User: The target is a bacterial TipAS antibiotic-recognition domain-containing protein.

Target sequence: YDTWKALDAELRQRLEAAVQAGILPEGAEGRALCELHRRWLAMTTPGMDPDKHRGIAELYVLDERFTQYYDRTVPGCARFLRDAVAR

Starting antibody Fv, with heavy (HC) and light (LC) chains each numbered sequentially: VH: EVQLVESGGGLVKPGGSLRLSCAASGFTFSDNFMNWVRQAPGKGLEWVGRIVPKGHILPTDYAAPVKGRFTISRDDSKNTLYLQMNSLKSEDTAVYYCTTDDYQKGRTIYFAYWGQGTLVTVSS VL: QSVLTQPPSVSGAPGQRVTISCTGSSSNSDLDFPVYWYQQLPGTAPKLIIYGNSNRRSGVPDRFSASKSGPSASLAITGLQAEDEADYYCQSLDSILPLHEVFGTGTKVTVL

Structure prediction before any mutation:
């Protein structure tokens, strides 16, 4: 639980910083955020595979509740994360 | 006008199976996320699960109490949502609603449309 | 295991104001996702009245209002009328299982 909260906080903080800096999601930080997001999901979602991971990330741009969650401080975070996971 | 009509409810013994249907009209069914929500008599609302439009790779998702026992499917050619319920328990007794969102003008309003529900009673 | 806790009941005389709280549990304590409110008249399906924390659905009287602050959301009904006697539910996404939908425990509004 505490580890889960720590990963969530790190993910959000680094994601916001990457978007503010204009970093492209295809690069090294995008790959690191993709892996951090996968680890975070795997703690609560059994059977996490690449297709499930991509499907969940796609929902972040399709379901505005998730878009608003990730974009509430820095716009574009939900799309960045989706693009980083999609590769 | 959006319409959702559930059917297939009834009395079933514990351990039995039942299949619910939800006939949809008034919107492009194939574009919509669909949900099942249930309400035990005299109790609150409980989300059962969600199915996404065809073409998305996101799997159908379920609430923990029903996972492994219930299966949501859809037939876009018939504008119909299904809930297959297996290994039924007394705690599955509820009115089952199908629901969908309103996707107007780039804004989504979640659980915007509800059917009138169909009663499932699991009893010996 | 997210729970949205509401008081089991509230009551008021006609013309009065009542409020209904919706509070996240330990796993949903921040209420990070938008809150929706539903009215369920006796013997009917739920009806969406408030979406996205504070937006009234078309046709909902402006005596209904809602807000979210920190870990808590609130629905207020002013000018209470007999027709407002119903069950009310909040709804949001689960903070830990974010693909899961959570409905509040429900509040019965009684008009005295």
């Amino acid at each position: 639980y505490d580890t889960w909260k720590a990963l969530d906080a790190e993910l959000r903080q680094r994601l916001e910083a990457a978007v503010q800096a204009g970093i492209l999601p295809e690069g090294a930080e995008g790959r690191a955020l993709c892996e951090l997001h996968r680890r975070w999901l795997a703690m609560t979602t059994p059977g996490m595979d690449p297709d499930k991971h991509r499907g969940i990330a796609e929902l972040y741009v399709l379901d505005e509740r998730f878009t608003q969650y990730y974009d509430r401080t820095v716009p574009g975070c939900a799309r960045f994360l989706r693009d980083a996971v999609a590769r | 006008e959006v319409q959702l009509v559930e059917s297939g409810g009834g009395l079933v013994k514990p351990g039995g199976s039942l299949r619910l249907s939800c006939a949809a009209s008034g919107f492009t069914f194939s574009d919509n996320f669909m949900n099942w929500v249930r309400q035990a008599p005299g109790k609150g609302l409980e989300w059962v699960g969600r199915i996404v439009p065809k073409g998305h790779i996101l799997p159908t998702d379920y609430a923990a109490p029903v996972k492994g026992r219930f299966t949501i499917s859809r037939d876009d050619s018939k504008n119909t949502l299904y809930l297959q319920m297996n290994s039924l328990k007394s705690e599955d007794t509820a009115v089952y609603y199908c629901t969908t969102d309103d996707y107007q003008k780039g804004r989504t309003i979640y659980f915007a449309y509800w059917g009138q529900g169909t009663l499932v009673t699991v009893s010996s | 295991q997210s729970v949205l806790t509401q008081p089991p009941s509230v009551s008021g005389a006609p013309g009065q104001r009542v409020t209904i709280s919706c509070t996240g549990s330990s796993s949903n304590s921040d209420l990070d996702f938008p809150v929706y409110w539903y009215q369920q008249l006796p013997g009917t399906a739920p009806k969406l009245i408030i979406y996205g924390n504070s937006n009234r659905r078309s046709g909902v009287p402006d005596r209904f209002s809602a807000s979210k602050s920190g870990p808590s959301a609130s629905l207020a009904i002013t000018g209470l009328q007999a027709e407002d006697e119903a069950d009310y539910y909040c709804q949001s996404l689960d903070s830990i299982l974010p693909l899961h939908e959570v409905f509040g425990t429900g509040t019965k509004v009684t008009v005295l």

Advisor: All structures and outcomes here are predicted rather than measured, so real binding may differ.

User: The first step is LC I96L, where isoleucine rests against target Trp4. Does it damage binding?

Advisor: It doesn't; predicted binding is stable, and the starting design stays. Leucine also meets Trp4, so the two similar side chains seem interchangeable here.

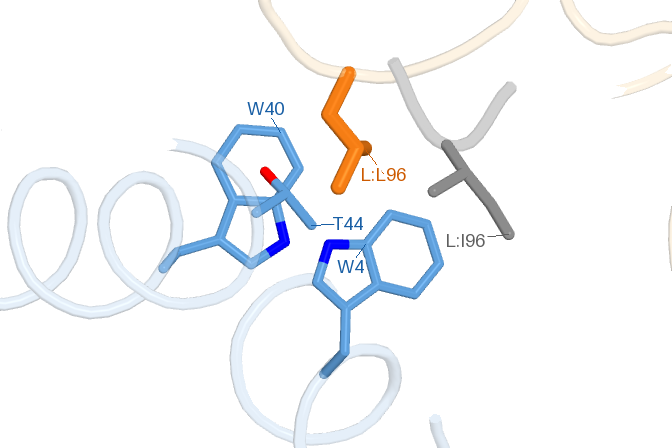
LC I96L, with the old side chain in gray overlaid on the new pose, the new one in orange, and target Trp4, Trp40 and Thr44 in blue. Each close-up shows one of several predicted models, with close polar atoms joined by dashes; a bond that most other predictions lack is treated as absent in the text.

User: LC Leu93 lies against target Arg65 and Phe66. How do you rate L93Y?

Advisor: Most likely harmful to predicted binding, so leucine stays. There is no reliable pose to interpret, though the larger ring may simply not fit.

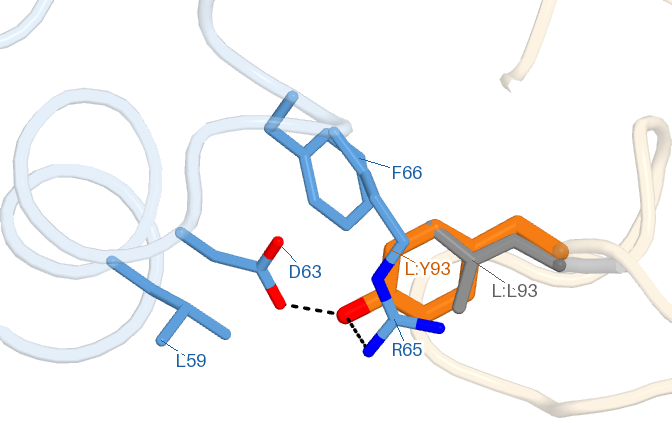
LC L93Y with target Leu59, Asp63, Arg65 and Phe66.

User: HC Leu58, in CDR-H2, touches target Gly55, Ile56 and Leu59. Explain what L58Q does.

Advisor: It enhances predicted binding and is carried forward. Glutamine itself holds no steady contact, but HC His56 gains a hydrogen bond to target Glu58, and HC Phe33 reaches target Leu62. These gains may outweigh some lost packing elsewhere and the approach of HC Arg50 to the similarly charged target Arg65.

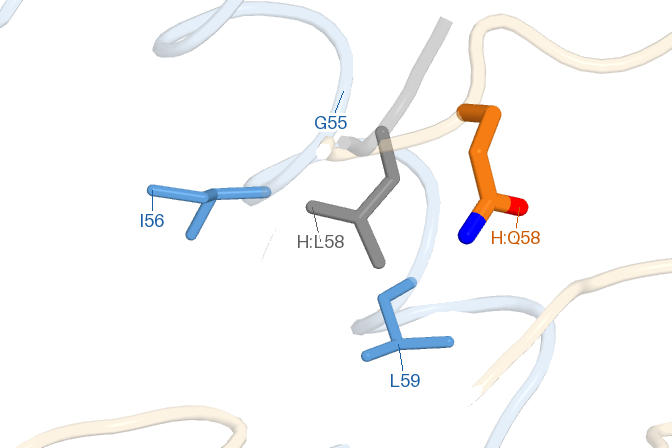
HC L58Q with target Gly55, Ile56 and Leu59.

User: HC Tyr110, in CDR-H3, lies against target Asp63 and Arg65, and hydrogen-bonds to Asp63 and the Glu64 backbone. What would you anticipate from Y110S?

Advisor: A decline in predicted binding, so tyrosine stays. Serine hydrogen-bonds to Arg65 but gives up the ring's contacts, and HC Thr108 loses its hydrogen bonds to target Glu64. The large side chain probably supports this whole patch.

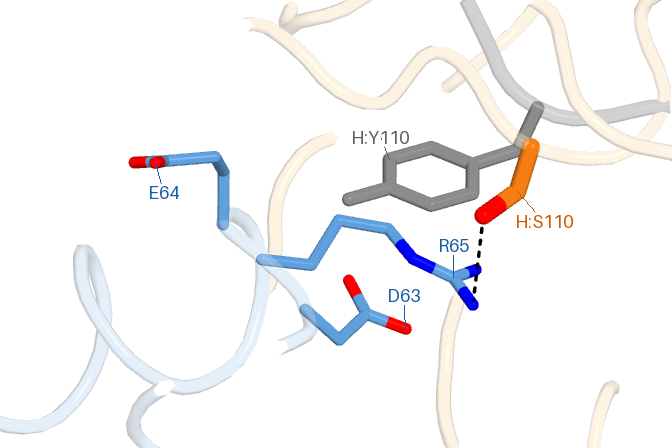
HC Y110S with target Asp63, Glu64 and Arg65.

User: HC Pro59 sits against target Gly55. Were the binder to carry P59E, how would it fare?

Advisor: It is predicted to be on par with the best design so far, and is not adopted. Glutamate finds no lasting partner, while HC Ile57 gains packing with target Asp51 and a backbone hydrogen bond to target Glu58, perhaps offsetting the loss.

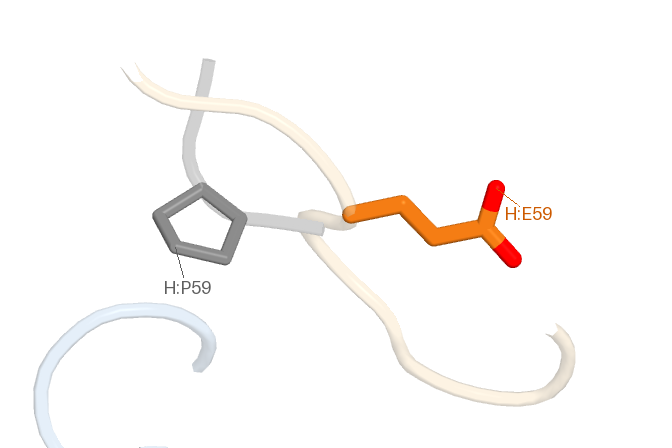
HC P59E, with the old binder overlaid on the new pose.

User: HC Phe33 touches target Leu59 and Leu62, and HC Thr108 hydrogen-bonds to target Glu64 through both backbone and side chain. How does HC F33W + HC T108S affect the thermodynamic favourability of binding?

Advisor: It goes down in the prediction, and the pair is dropped. Tryptophan keeps both leucines and adds target Asp63, while serine retains only the backbone bond. The missing bond or the bulkier ring could be responsible; this step cannot separate them.

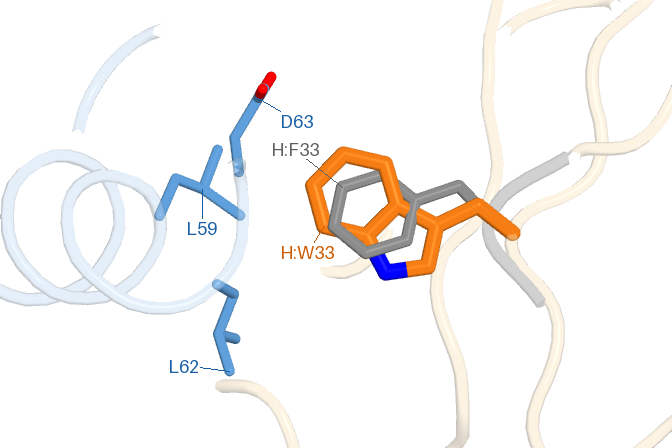
HC F33W with target Leu59, Leu62 and Asp63.

User: HC Gly106, in CDR-H3, only grazes target Glu64. Assess whether G106K damages binding.

Advisor: It doesn't; predicted binding improves, and lysine is kept. It too only grazes Glu64, so direct contacts don't explain the gain. Longer-range attraction to that acidic patch may help, as may shifts elsewhere: HC Gln58 now meets target Asp51, LC Ile96 meets target Thr44, and LC Pro98 trades target Trp40 for Ile56.

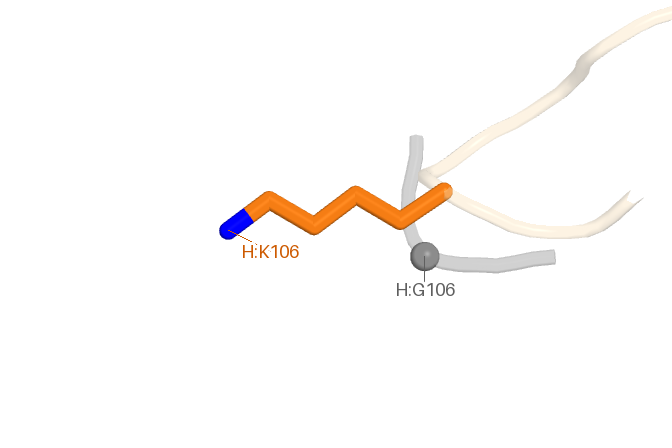
The HC G106K substitution in close-up.

User: HC Tyr110 still has its packing and hydrogen bonds along target Asp63, Glu64 and Arg65. Rate Y110R.

Advisor: Most likely harmful, by the prediction, so it is set aside. Arginine touches Arg65 but loses the hydrogen bonds and the Asp63 contact. Placing two positive charges together probably adds to the cost.

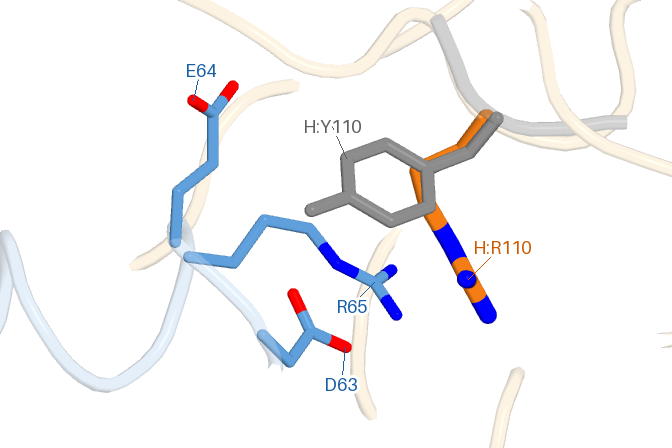
HC Y110R with target Asp63, Glu64 and Arg65.

User: HC Ile57 leans on target Arg54 and Gly55, in a helix. What does I57N do to binding?

Advisor: It greatly impairs predicted binding, and isoleucine stays. Asparagine makes no stable contact, HC Gln58 leaves target Asp51, and HC Tyr110 loses part of its hold on target Asp63 and Glu64. Nonpolar bulk against this helix may help seat the heavy chain as a whole.

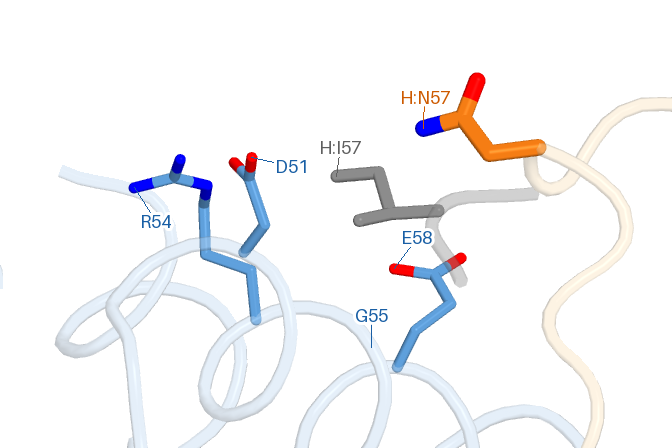
HC I57N with target Asp51, Arg54, Gly55 and Glu58.

User: LC Phe33, in CDR-L1, contacts target Arg65, Phe66 and Tyr69. What outcome would you expect from F33V?

Advisor: A large decline in predicted binding, so phenylalanine stays. Valine holds none of the three, and although LC Leu31 picks up target Tyr69, LC Asp32 loses it. A short, branched side chain apparently cannot span this aromatic patch as the ring does.

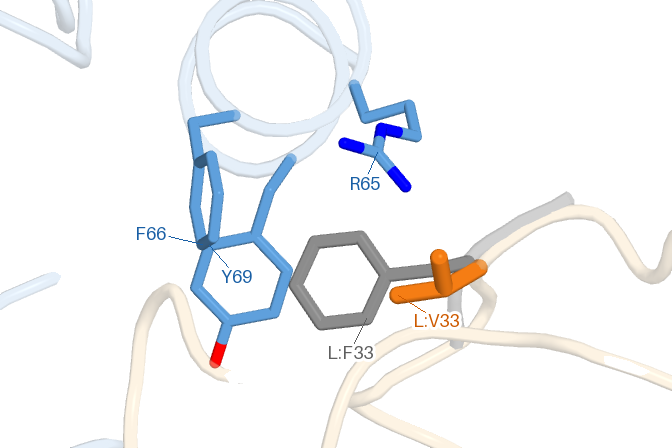
LC F33V with target Arg65, Phe66 and Tyr69.

User: HC Ile57 touches target Arg54 and Gly55, and HC Gln58 touches target Asp51. How would a binder with HC I57G + HC Q58L fare?

Advisor: Likely worse than the best design so far, according to the prediction, so neither is kept. Leucine regains target Gly55, Ile56 and Leu59, while glycine only skims Asp51 and Gly55. Both may contribute, since one removes the isoleucine side chain and the other reverses an earlier gain.

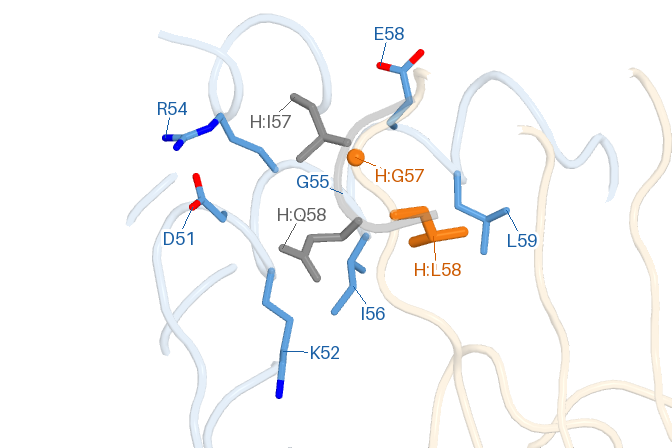
HC I57G + HC Q58L with target Asp51, Arg54, Gly55, Ile56 and Leu59.

User: HC Tyr110 spans target Asp63 to Arg65, and LC Ile96 rests on target Thr44. How is the favourability of binding affected by HC Y110M + LC I96N?

Advisor: Computed favourability goes down, and the pair is discarded. Methionine keeps only Arg65, and asparagine scarcely reaches target Trp4 and Thr44. Losing the ring is a plausible cause, given the earlier HC Tyr110 substitutions, but the LC change may share the blame.

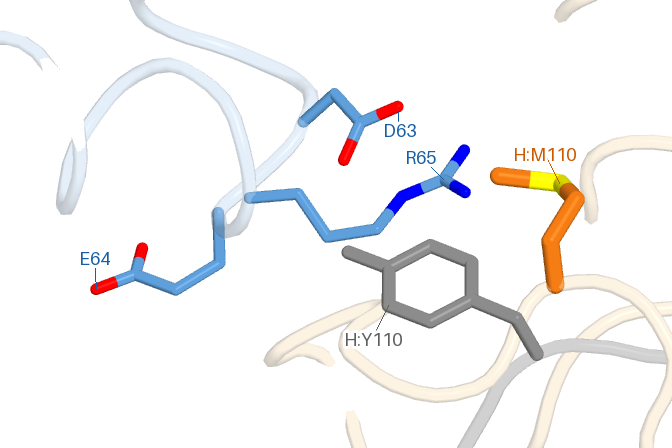
HC Y110M with target Asp63, Glu64 and Arg65.

User: HC His56 hydrogen-bonds to target Glu58 and nestles against it and Leu62. Does H56N damage binding?

Advisor: It does; predicted binding suffers, and histidine stays. Asparagine only brushes those two residues. Although it can form hydrogen bonds, it seems to lack the reach and packing surface of the histidine ring.

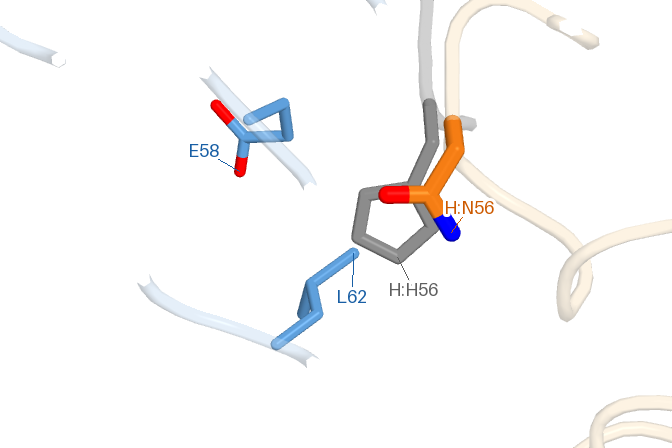
HC H56N with target Glu58 and Leu62.

User: In CDR-L3, LC Ser95 grazes target Trp4, and LC Leu99 contacts target Ile56, Leu59 and Phe66. Rate LC S95Q + LC L99G.

Advisor: Most likely beneficial to predicted binding, and both are carried forward. Glutamine still only grazes Trp4, and glycine gives up most of leucine's packing. However, HC Arg50 no longer sits close to target Arg65, HC Thr108 regains a hydrogen bond to target Glu64, and LC Pro98 returns to target Trp40. The interface may settle with less repulsion, though neither substitution can be credited alone.

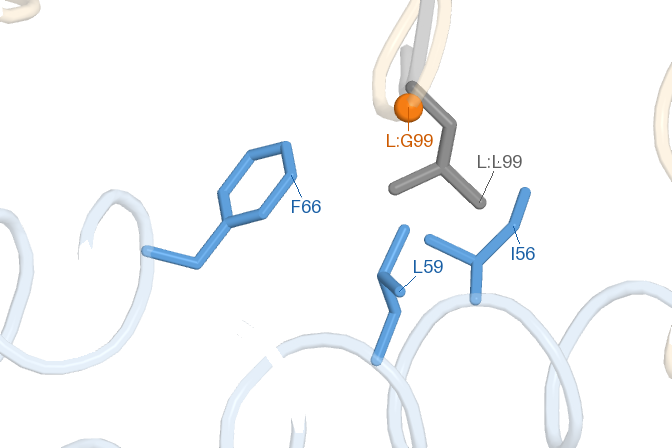
LC L99G with target Ile56, Leu59 and Phe66.

User: HC Lys106 now has no steady partner, while LC Pro98 touches target Trp40 and Leu41. Explain what HC K106F + LC P98M does.

Advisor: It leaves predicted binding about unchanged and is not adopted. Phenylalanine finds no partner either, while methionine keeps proline's contacts and adds target Tyr60 and Phe66. Losing the lysine might cancel a packing gain, or both changes might matter little.

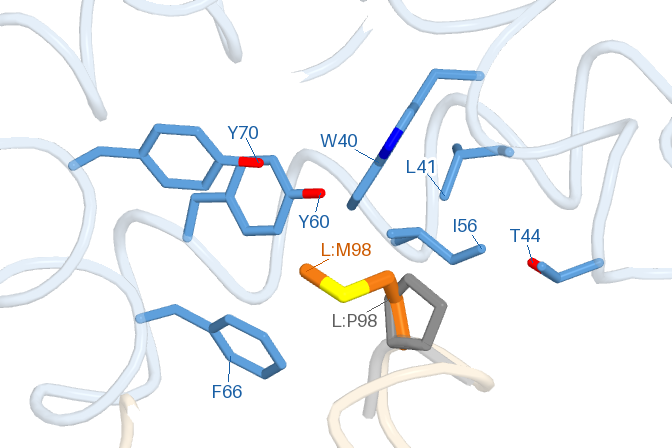
LC P98M with target Trp40, Leu41, Tyr60 and Phe66.

User: HC Tyr110 covers target Asp63 and Arg65, with hydrogen bonds to Asp63 and the Glu64 backbone. What would you anticipate from Y110W?

Advisor: Essentially no change in predicted binding, so tyrosine stays. Tryptophan loses the hydrogen bonds yet still covers both Asp63 and Arg65, which serine, arginine and methionine do not. That suggests a broad aromatic face is the main need here.

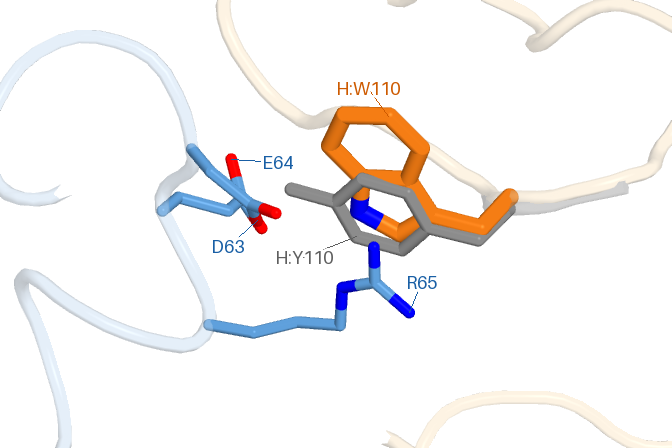
HC Y110W with target Asp63, Glu64 and Arg65.

User: LC Pro34 touches target Arg65, and LC Leu97 touches target Thr44. Were the binder to carry LC P34A + LC L97W, how would it compare?

Advisor: It is expected to bind less well than the best design so far, and both are dropped. Alanine loses Arg65, as does the neighbouring LC Phe33, while tryptophan lies on target Thr45 and Pro46 instead of Thr44. HC Arg50 also returns close to target Arg65. Poorer surroundings for that target arginine may explain the decline, but the two effects are not isolated.

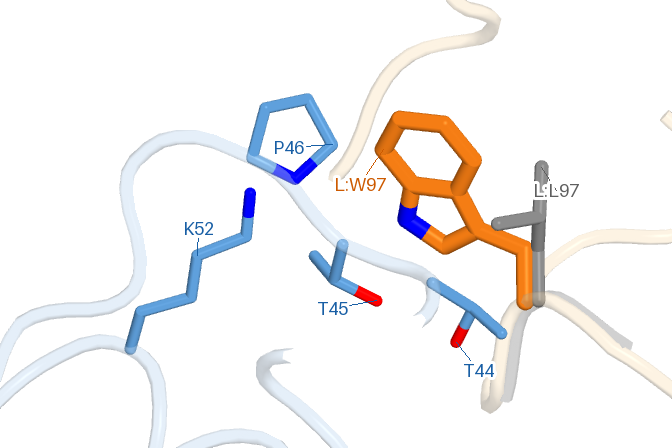
LC L97W with target Thr44, Thr45, Pro46 and Lys52.

User: LC Pro98 sits against target Trp40 and Leu41. How does P98I affect the thermodynamic favourability of binding?

Advisor: It goes up in the prediction, and isoleucine is kept. It retains both contacts and adds target Tyr60 and Phe66, probably filling this hydrophobic pocket more fully. Methionine reaches the same residues without a net gain, perhaps because it is more flexible or because it comes paired with HC K106F.

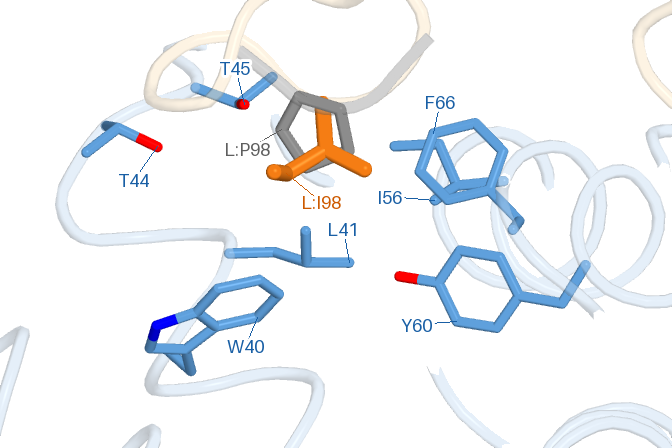
LC P98I with target Trp40, Leu41, Tyr60 and Phe66.

User: Which design is best overall?

Advisor: The one carrying HC L58Q + HC G106K + LC S95Q + LC P98I + LC L99G. It is predicted to bind far better than the starting design, with a confidently modelled interface.

Its sequence: VH: EVQLVESGGGLVKPGGSLRLSCAASGFTFSDNFMNWVRQAPGKGLEWVGRIVPKGHIQPTDYAAPVKGRFTISRDDSKNTLYLQMNSLKSEDTAVYYCTTDDYQKKRTIYFAYWGQGTLVTVSS VL: QSVLTQPPSVSGAPGQRVTISCTGSSSNSDLDFPVYWYQQLPGTAPKLIIYGNSNRRSGVPDRFSASKSGPSASLAITGLQAEDEADYYCQSLDQILIGHEVFGTGTKVTVL

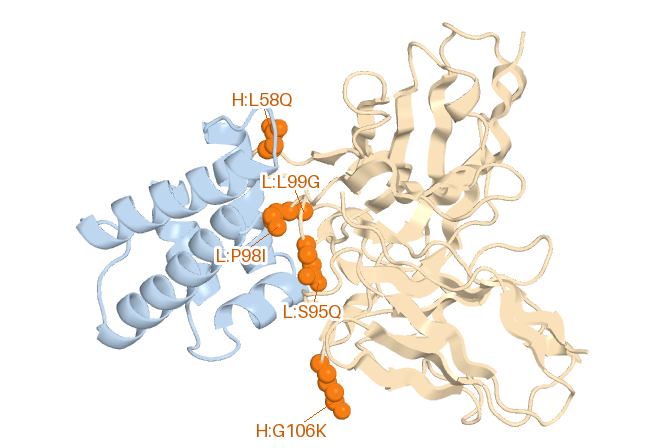
The whole final complex, with the target in pale blue, the binder in pale orange and the side chains that differ from the start as orange spheres.

User: What does this target want from a binder?

Advisor: The predictions favour aromatic rings around target Arg65. LC position 33 does best with phenylalanine, which spans target Arg65, Phe66 and Tyr69, and HC position 110 takes tyrosine or tryptophan across target Asp63 and Arg65. LC Pro34 and LC Leu93 also flank that arginine, LC Glu101 forms a salt bridge with it, and HC Thr108 hydrogen-bonds to the adjacent target Glu64.

The target pocket of Trp40, Leu41, Tyr60 and Phe66 favours a branched hydrophobic side chain, isoleucine, at LC position 98, in a loop that also carries LC Gln95 and LC Gly99. Along the target helix from Asp51 to Leu62, the preferred set is HC His56 for its hydrogen bond, HC Ile57 and HC Phe33 for nonpolar packing, and glutamine over leucine at HC position 58. Lysine is favoured over glycine at HC position 106, despite having no steady contact.

The predictions argue most strongly against shrinking LC Phe33 to valine or making HC Ile57 a polar asparagine. They also disfavour a nonaromatic residue at HC position 110, asparagine at HC position 56, tyrosine at LC position 93 and, probably, positive charge beside target Arg65. More contact at one position is not always better, since the improved designs give up leucine packing at HC position 58 and LC position 99 while gaining interactions elsewhere.